Interviewer: A phenylalanine in a proline-containing loop marks this site on the AbiEi antitoxin, a transcriptional regulator from a type IV toxin-antitoxin system.

The target sequence is: MQKVEGLRSKLRKGRAYRREDLAQWSTSIDRHLSQLVEEGILKKLAQGLYYVPKPSAFGPTPPDENEVIKTYLKGDDFLVVSPNYYNSLGLGATQLYNRKRIYNHKKHEDVKLGNKVYEFRRKPKFPKKLSREYLVVDLLNNLKYLAEDEQMILENLQKNIDTFEAKTLQANAQRYGTIRTKKILQQMR

The starting minibinder is: MTLLESLKELAKIGKENGFSKEEIIEKGEEIAKEFLAKKKGVDPKTYTLTKEEKELFKKYWDYYID

Backbone model:
Amino acid sequence: MQKVEGLRSKLRKGRAYRREDLAQWSTSIDRHLSQLVEEGILKKLAQGLYYVPKPSAFGPTPPDENEVIKTYLKGDDFLVVSPNYYNSLGLGATQLYNRKRIYNHKKHEDVKLGNKVYEFRRKPKFPKKLSREYLVVDLLNNLKYLAEDEQMILENLQKNIDTFEAKTLQANAQRYGTIRTKKILQQMR
Amino acid sequence: MTLLESLKELAKIGKENGFSKEEIIEKGEEIAKEFLAKKKGVDPKTYTLTKEEKELFKKYWDYYID
Repeated sequence: MQKVEGLRSKLRKGRAYRREDLAQWSTSIDRHLSQLVEEGILKKLAQGLYYVPKPSAFGPTPPDENEVIKTYLKGDDFLVVSPNYYNSLGLGATQLYNRKRIYNHKKHEDVKLGNKVYEFRRKPKFPKKLSREYLVVDLLNNLKYLAEDEQMILENLQKNIDTFEAKTLQANAQRYGTIRTKKILQQMR
Repeated sequence: MTLLESLKELAKIGKENGFSKEEIIEKGEEIAKEFLAKKKGVDPKTYTLTKEEKELFKKYWDYYID
């Protein structure tokens, strides 16, 4: 019987771990995980997903979001898009959303990881990093699913279309836009 | 009242009174500054958060409050 100290010695503060990866260091993994959670050494974020709290000036640090998502997906090929980022475009989006959208190639589900609900959406294509031009395309792709005034957003976009780099916006629309999004943007030029 | 409880109450009251998210977070940072100053035993009026502490506060707020 492997002792829990062997597992504890592998854990690093501030890191997230999958049960399946931790099982390589324990023959009694479920018992050891239950013990470490009870002791406060681990926090359970979801079934089979844990993190090691790190003390900080304000209390235990939250788990690093990219670390959690990377650990959950078993990879780093994903894009985090919050509907709150649409507010930064200055188009009249004002809603506060408590969910983040994760474009990825593996999972299509809504899941709570720790204190946050994540909307994993499987997509064939998405950029490596966000840009204002991509966010406009993404906003338009999702406009009917948002609790926003669609007409006001479209009117504001038309008024402010010149604040976006035209070739970059067109490229993002072609690569990532729905048919409706492409049509909308073509009509505003 | 704990720091977390104070920040949650601030967020509730600020939202109910129509303050922007940015205004609420700015006031929250001031509360966090006072918390740290008291914890370190220094005068809150003259204490300022380091760049690192401000970044940590933002992550703390985003996880526990938002």

How do they meet?

Designer: That phenylalanine, target F58, lies against binder L3, A32, L36, L56, F57 and Y60, drawn from all three helices. Every structure and binding outcome here is computed, not measured.

Interviewer: The starting design is our template until something beats it. Take F57Y/Y63E/D66A. F57 touches target F58, Y63 meets target P62, P63 and N115, and D66's backbone hydrogen-bonds to target K116. Can this design out-bind the template?

Designer: No, it is predicted to fall short. No reliable pose emerges, and the mutations' effects cannot be separated.

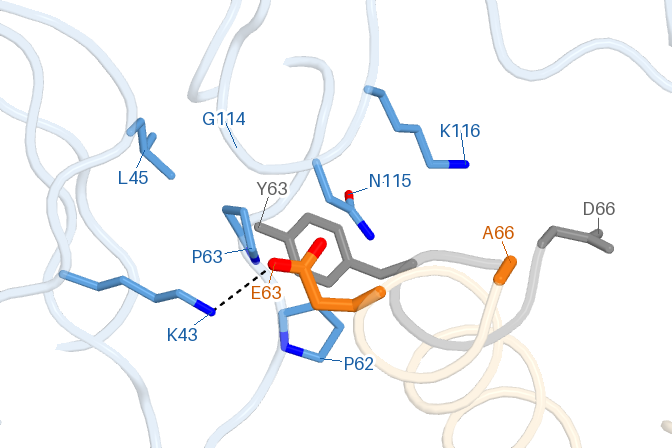
Y63E and D66A near target P62, P63, N115 and K116, with old side chains gray, new ones orange and target residues blue. Only one of the repeated predictions is pictured each time, with dashes for its possible hydrogen bonds; a bond that most other predictions lack is treated as absent in the text.

Interviewer: Y63M alone replaces the ring against those target prolines. Stronger binder or weaker?

Designer: Weaker, as modelled, with its placement uncertain. Prolines often stack against aromatic rings, which neither methionine nor glutamate supplies, so that may be the loss.

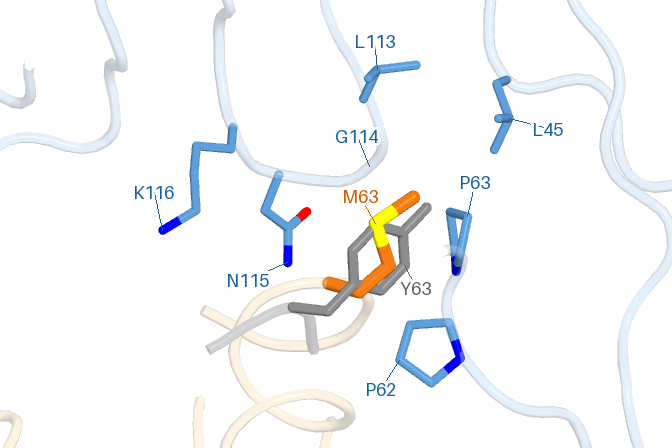
Y63M beside target P62, P63 and N115.

Interviewer: Y60F removes the hydroxyl from a ring touching target F58. Does that reduce binding?

Designer: No, predicted binding increases, and this becomes the template. F60 lies along target F58, G59, P60, T61 and P62, although binder Y64 loses its hydrogen bond to the target P60 backbone. The ring seems to settle more fully against the loop here.

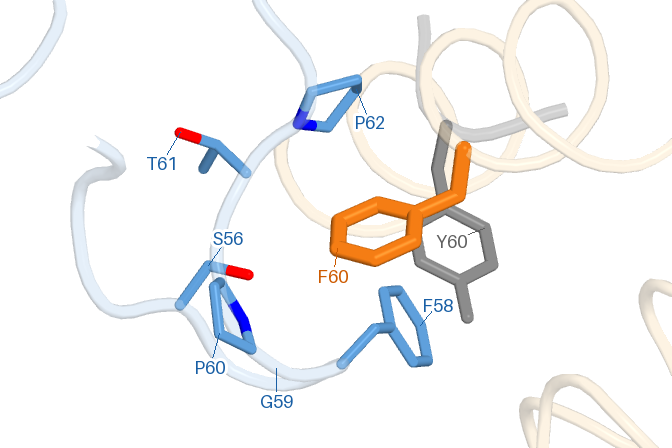
Y60F along target F58 through P62.

Interviewer: Binder K59 only grazes target P62. Can K59L beat the template?

Designer: Yes, in the prediction it can, and we keep it. L59 packs against P62, probably because leucine suits that nonpolar ring. Binder L56 also reaches target A57, and Y63's backbone hydrogen-bonds to target K116.

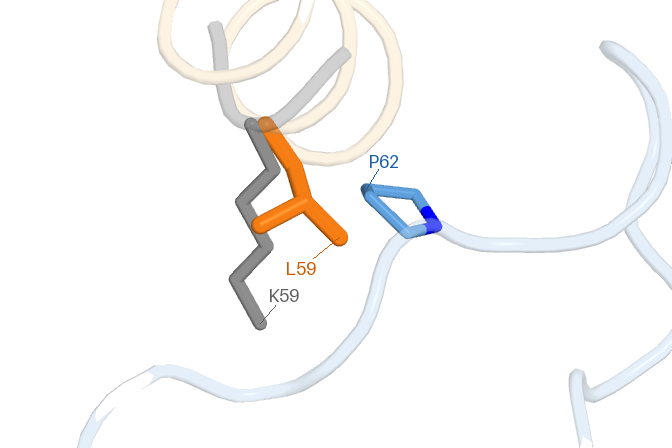
K59L beside target P62.

Interviewer: Now K39I/L56F/F60E. K39 hydrogen-bonds to the target A57 backbone, L56 touches target S56 through F58, and F60 lines the loop. Which describes it better, stronger or weaker?

Designer: Far weaker by prediction, without a dependable pose. Charge against a largely nonpolar loop is a plausible cause, but the other mutations could contribute.

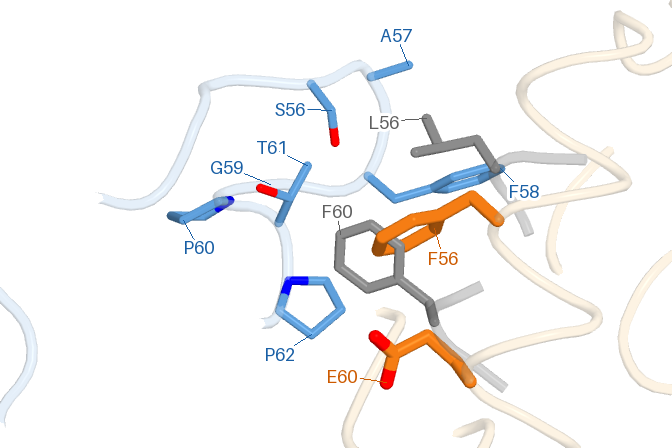
F60E and L56F laid onto the earlier pose, beside target S56 through P62.

Interviewer: Binder K40 has no consistent target contact. Does K40Y cost any binding?

Designer: No, computed binding holds, and the template stays. Y40 merely brushes target A57, apparently too lightly to matter.

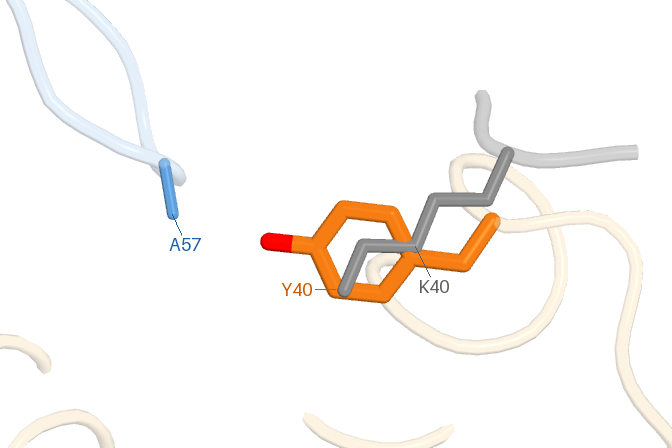
K40Y near target A57.

Interviewer: In L3F/K21R/E55K, L3 touches target F58, while K21 and E55 have no regular partners. Can it out-bind the template?

Designer: Yes, it is predicted to, and it takes over. F3 still meets F58, and K55 stays unengaged. R21 rests on target Y85 and N87, its backbone hydrogen-bonding to N87. Binder K15 and E22 gain hydrogen bonds to target N84 and S88, while some packing elsewhere disappears. Engaging this second patch may explain the gain, though no mutation earns individual credit.

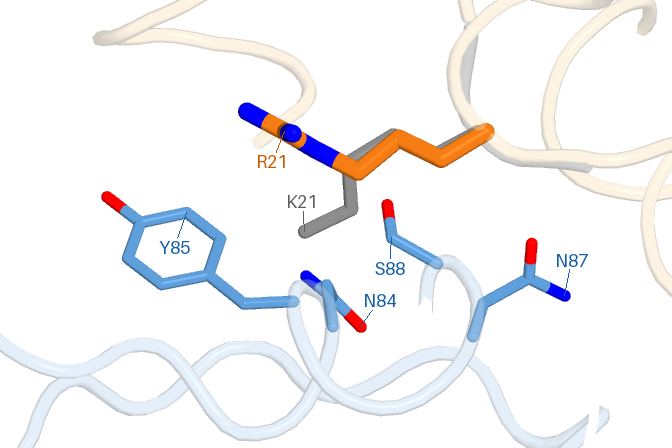
K21R near target N84, Y85, N87 and S88, with the old binder laid onto the new pose.

Interviewer: Besides bonding to N84, binder K15 touches target T94 and L96. Is K15Q stronger or weaker?

Designer: Neither; modelled binding is equivalent, so K15 stays. Q15 packs against target Q95 and L96, hydrogen-bonding to Q95 and the L96 backbone. Binder D62 and D66 lose contacts with target K100 and Y85, perhaps making an even trade.

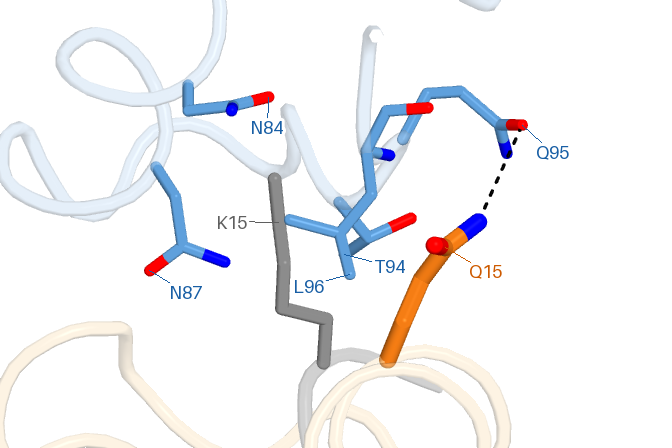
K15Q among target N84, T94, Q95 and L96.

Interviewer: T2N/K15R/K40Y changes that same lysine, plus two residues without lasting target contacts. Does it reduce binding?

Designer: No, expected binding rises, and all three enter the template. R15 rests on target L96, Y40 skims target A57, and N2 remains unengaged. These contacts don't explain the improvement.

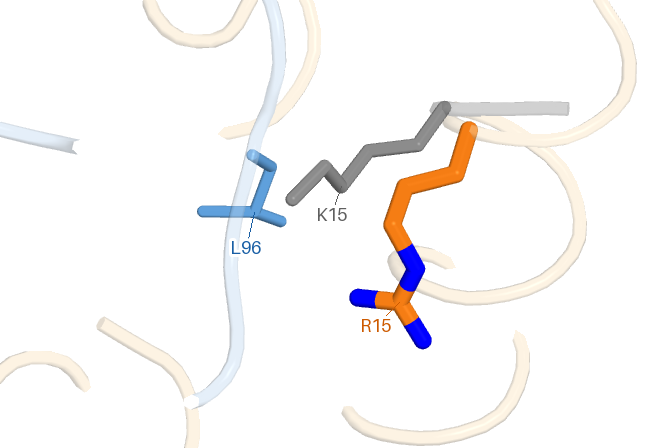
K15R beside target L96, with the old binder laid onto the new pose.

Interviewer: Consider K39W/F60H/D66L. K39 bonds to target A57, F60 covers the F58 loop, and D66 now hydrogen-bonds to target N84 through backbone and side chain. Can this surpass the template?

Designer: No, it falls far short in the prediction, with no trustworthy placement. Losing side-chain hydrogen bonds and putting a smaller, more polar ring on the loop could both hurt.

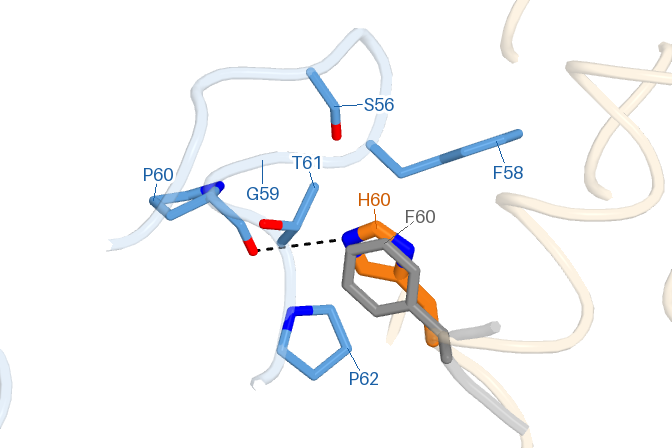
F60H beside target F58 through P62.

Interviewer: What about L56I/L59K/F60E? L56 touches target S56 and F58, L59 target T61 and P62, and F60 target F58 and P60 through P62. Stronger or weaker?

Designer: Much weaker, as computed. I56 keeps its partners, but K59 only grazes target P62 and D64, and E60 retains just P62. Lost nonpolar coverage of the loop is the likely reason.

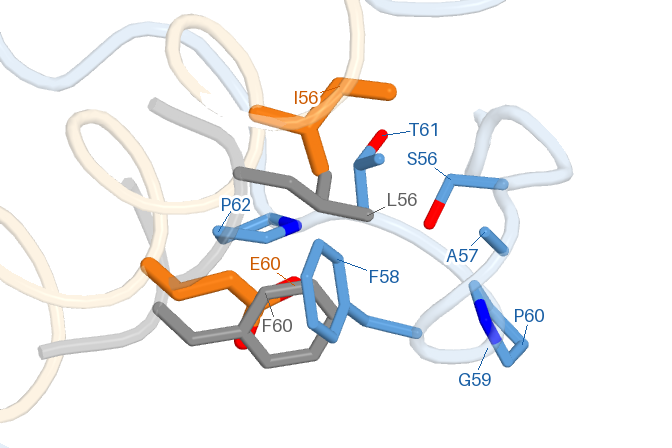
F60E and L56I against target S56 through P62.

Interviewer: In F3Y/I65E/D66L, F3 meets target F58, I65 skims target L96 through N98 and K116, and D66 holds target N84. Does binding drop?

Designer: Yes, predicted binding drops sharply, and the pose shifts. Y3 keeps F58 and E65 forms a salt bridge with K116, but L66 disengages, while binder R21 and Y64 lose packing on target N87 and P62. The new charge pair apparently cannot compensate.

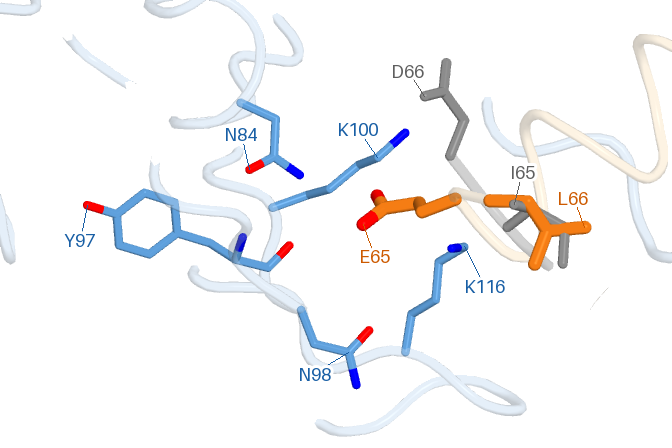
D66L and I65E near target N84, N98 and K116, with the old binder laid onto the new pose.

Interviewer: Binder R21 now lies against target N84, N87 and L96, sharing a backbone hydrogen bond with target T94. Can R21M out-bind the template?

Designer: No, its modelled binding is weaker. M21 finds no stable partner, and binder D66 loses its backbone bond to N84. Arginine's reach and polar tip probably suit this asparagine-bearing patch better.

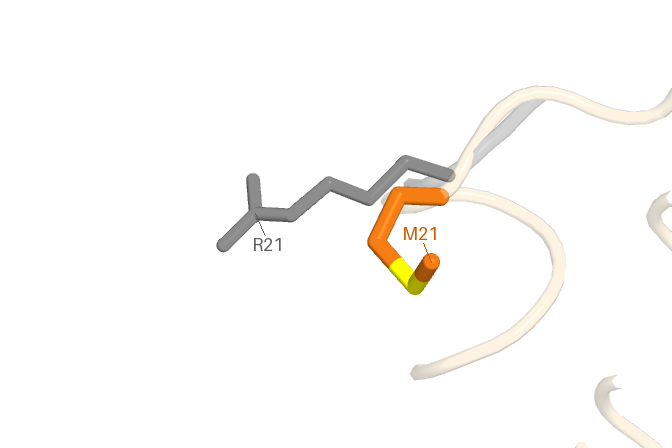
R21M, with the old binder laid onto the new pose and no target residue close enough to draw.

Interviewer: F60Y restores the hydroxyl to the ring lining the target's F58 loop. Stronger or weaker?

Designer: Neither; it is predicted to tie, so F60 stays. Y60 packs against target F58, T61 and P62, hydrogen-bonding to target S56 and the G59 and P60 backbones. Phenylalanine's earlier advantage seems to depend on context: here the hydroxyl finds partners that may offset its burial.

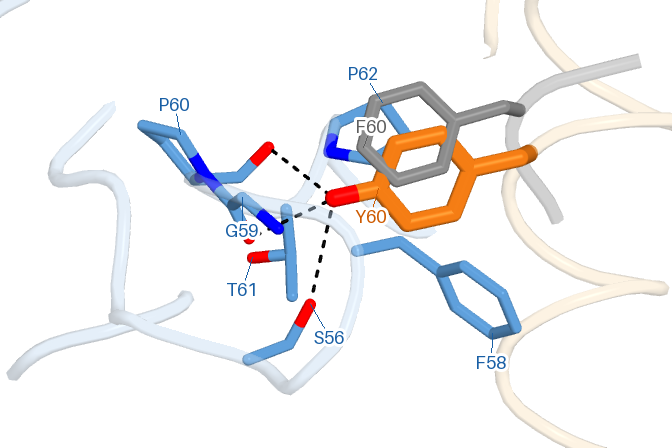
F60Y beside target S56 and F58 through P62.

Interviewer: With R15Y/F60E/Y64F, R15 starts on target L96, F60 on the loop, and Y64 on target P62. Does it reduce binding?

Designer: Yes, greatly, by prediction, leaving no convincing pose. Every design containing F60E fares far worse, suggesting glutamate suits this loop poorly, although it never appears alone.

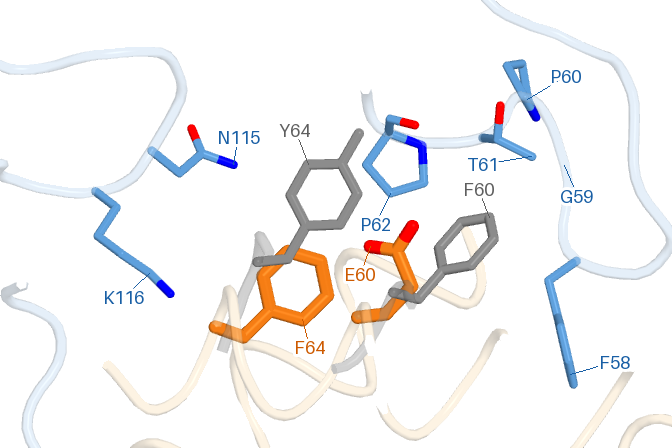
F60E and Y64F laid onto the earlier pose, near target F58 through P62, N115 and K116.

Interviewer: Which design comes out best overall?

Designer: The one carrying T2N/L3F/K15R/K21R/K40Y/E55K/K59L/Y60F. It is predicted to bind far better than the start, with a confidently modelled interface.

Its sequence is: MNFLESLKELAKIGRENGFSREEIIEKGEEIAKEFLAKKYGVDPKTYTLTKEEKKLFKLFWDYYID

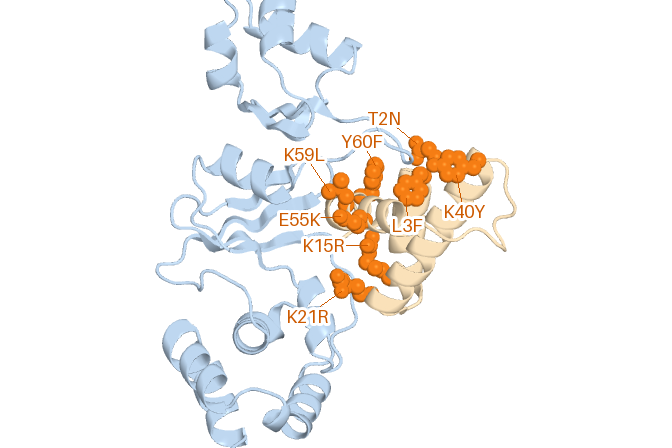
The final complex, with the target pale blue, the binder pale orange and side chains changed from the start as orange spheres.

Interviewer: So what does this target want from a binder?

Designer: The predictions favor a nonpolar pocket around target F58, built from binder F3, A32, F35, L36, L56, F57 and F60, with K39 bonding to the neighboring target backbone. Along the target's prolines, they favor leucine at binder position 59, phenylalanine or sometimes tyrosine at 60, and tyrosine at 63. At target N84, N87 and L96, they favor arginine at binder 21, accompanied by R15 and a hydrogen-bonding D66, while the binder's D62 and Y63 backbones hold target K116.

They disfavor methionine at binder 21 or 63. On the less certain evidence of combined mutations, they also argue against glutamate or histidine at 60, and against nonpolar replacements for K39 or D66.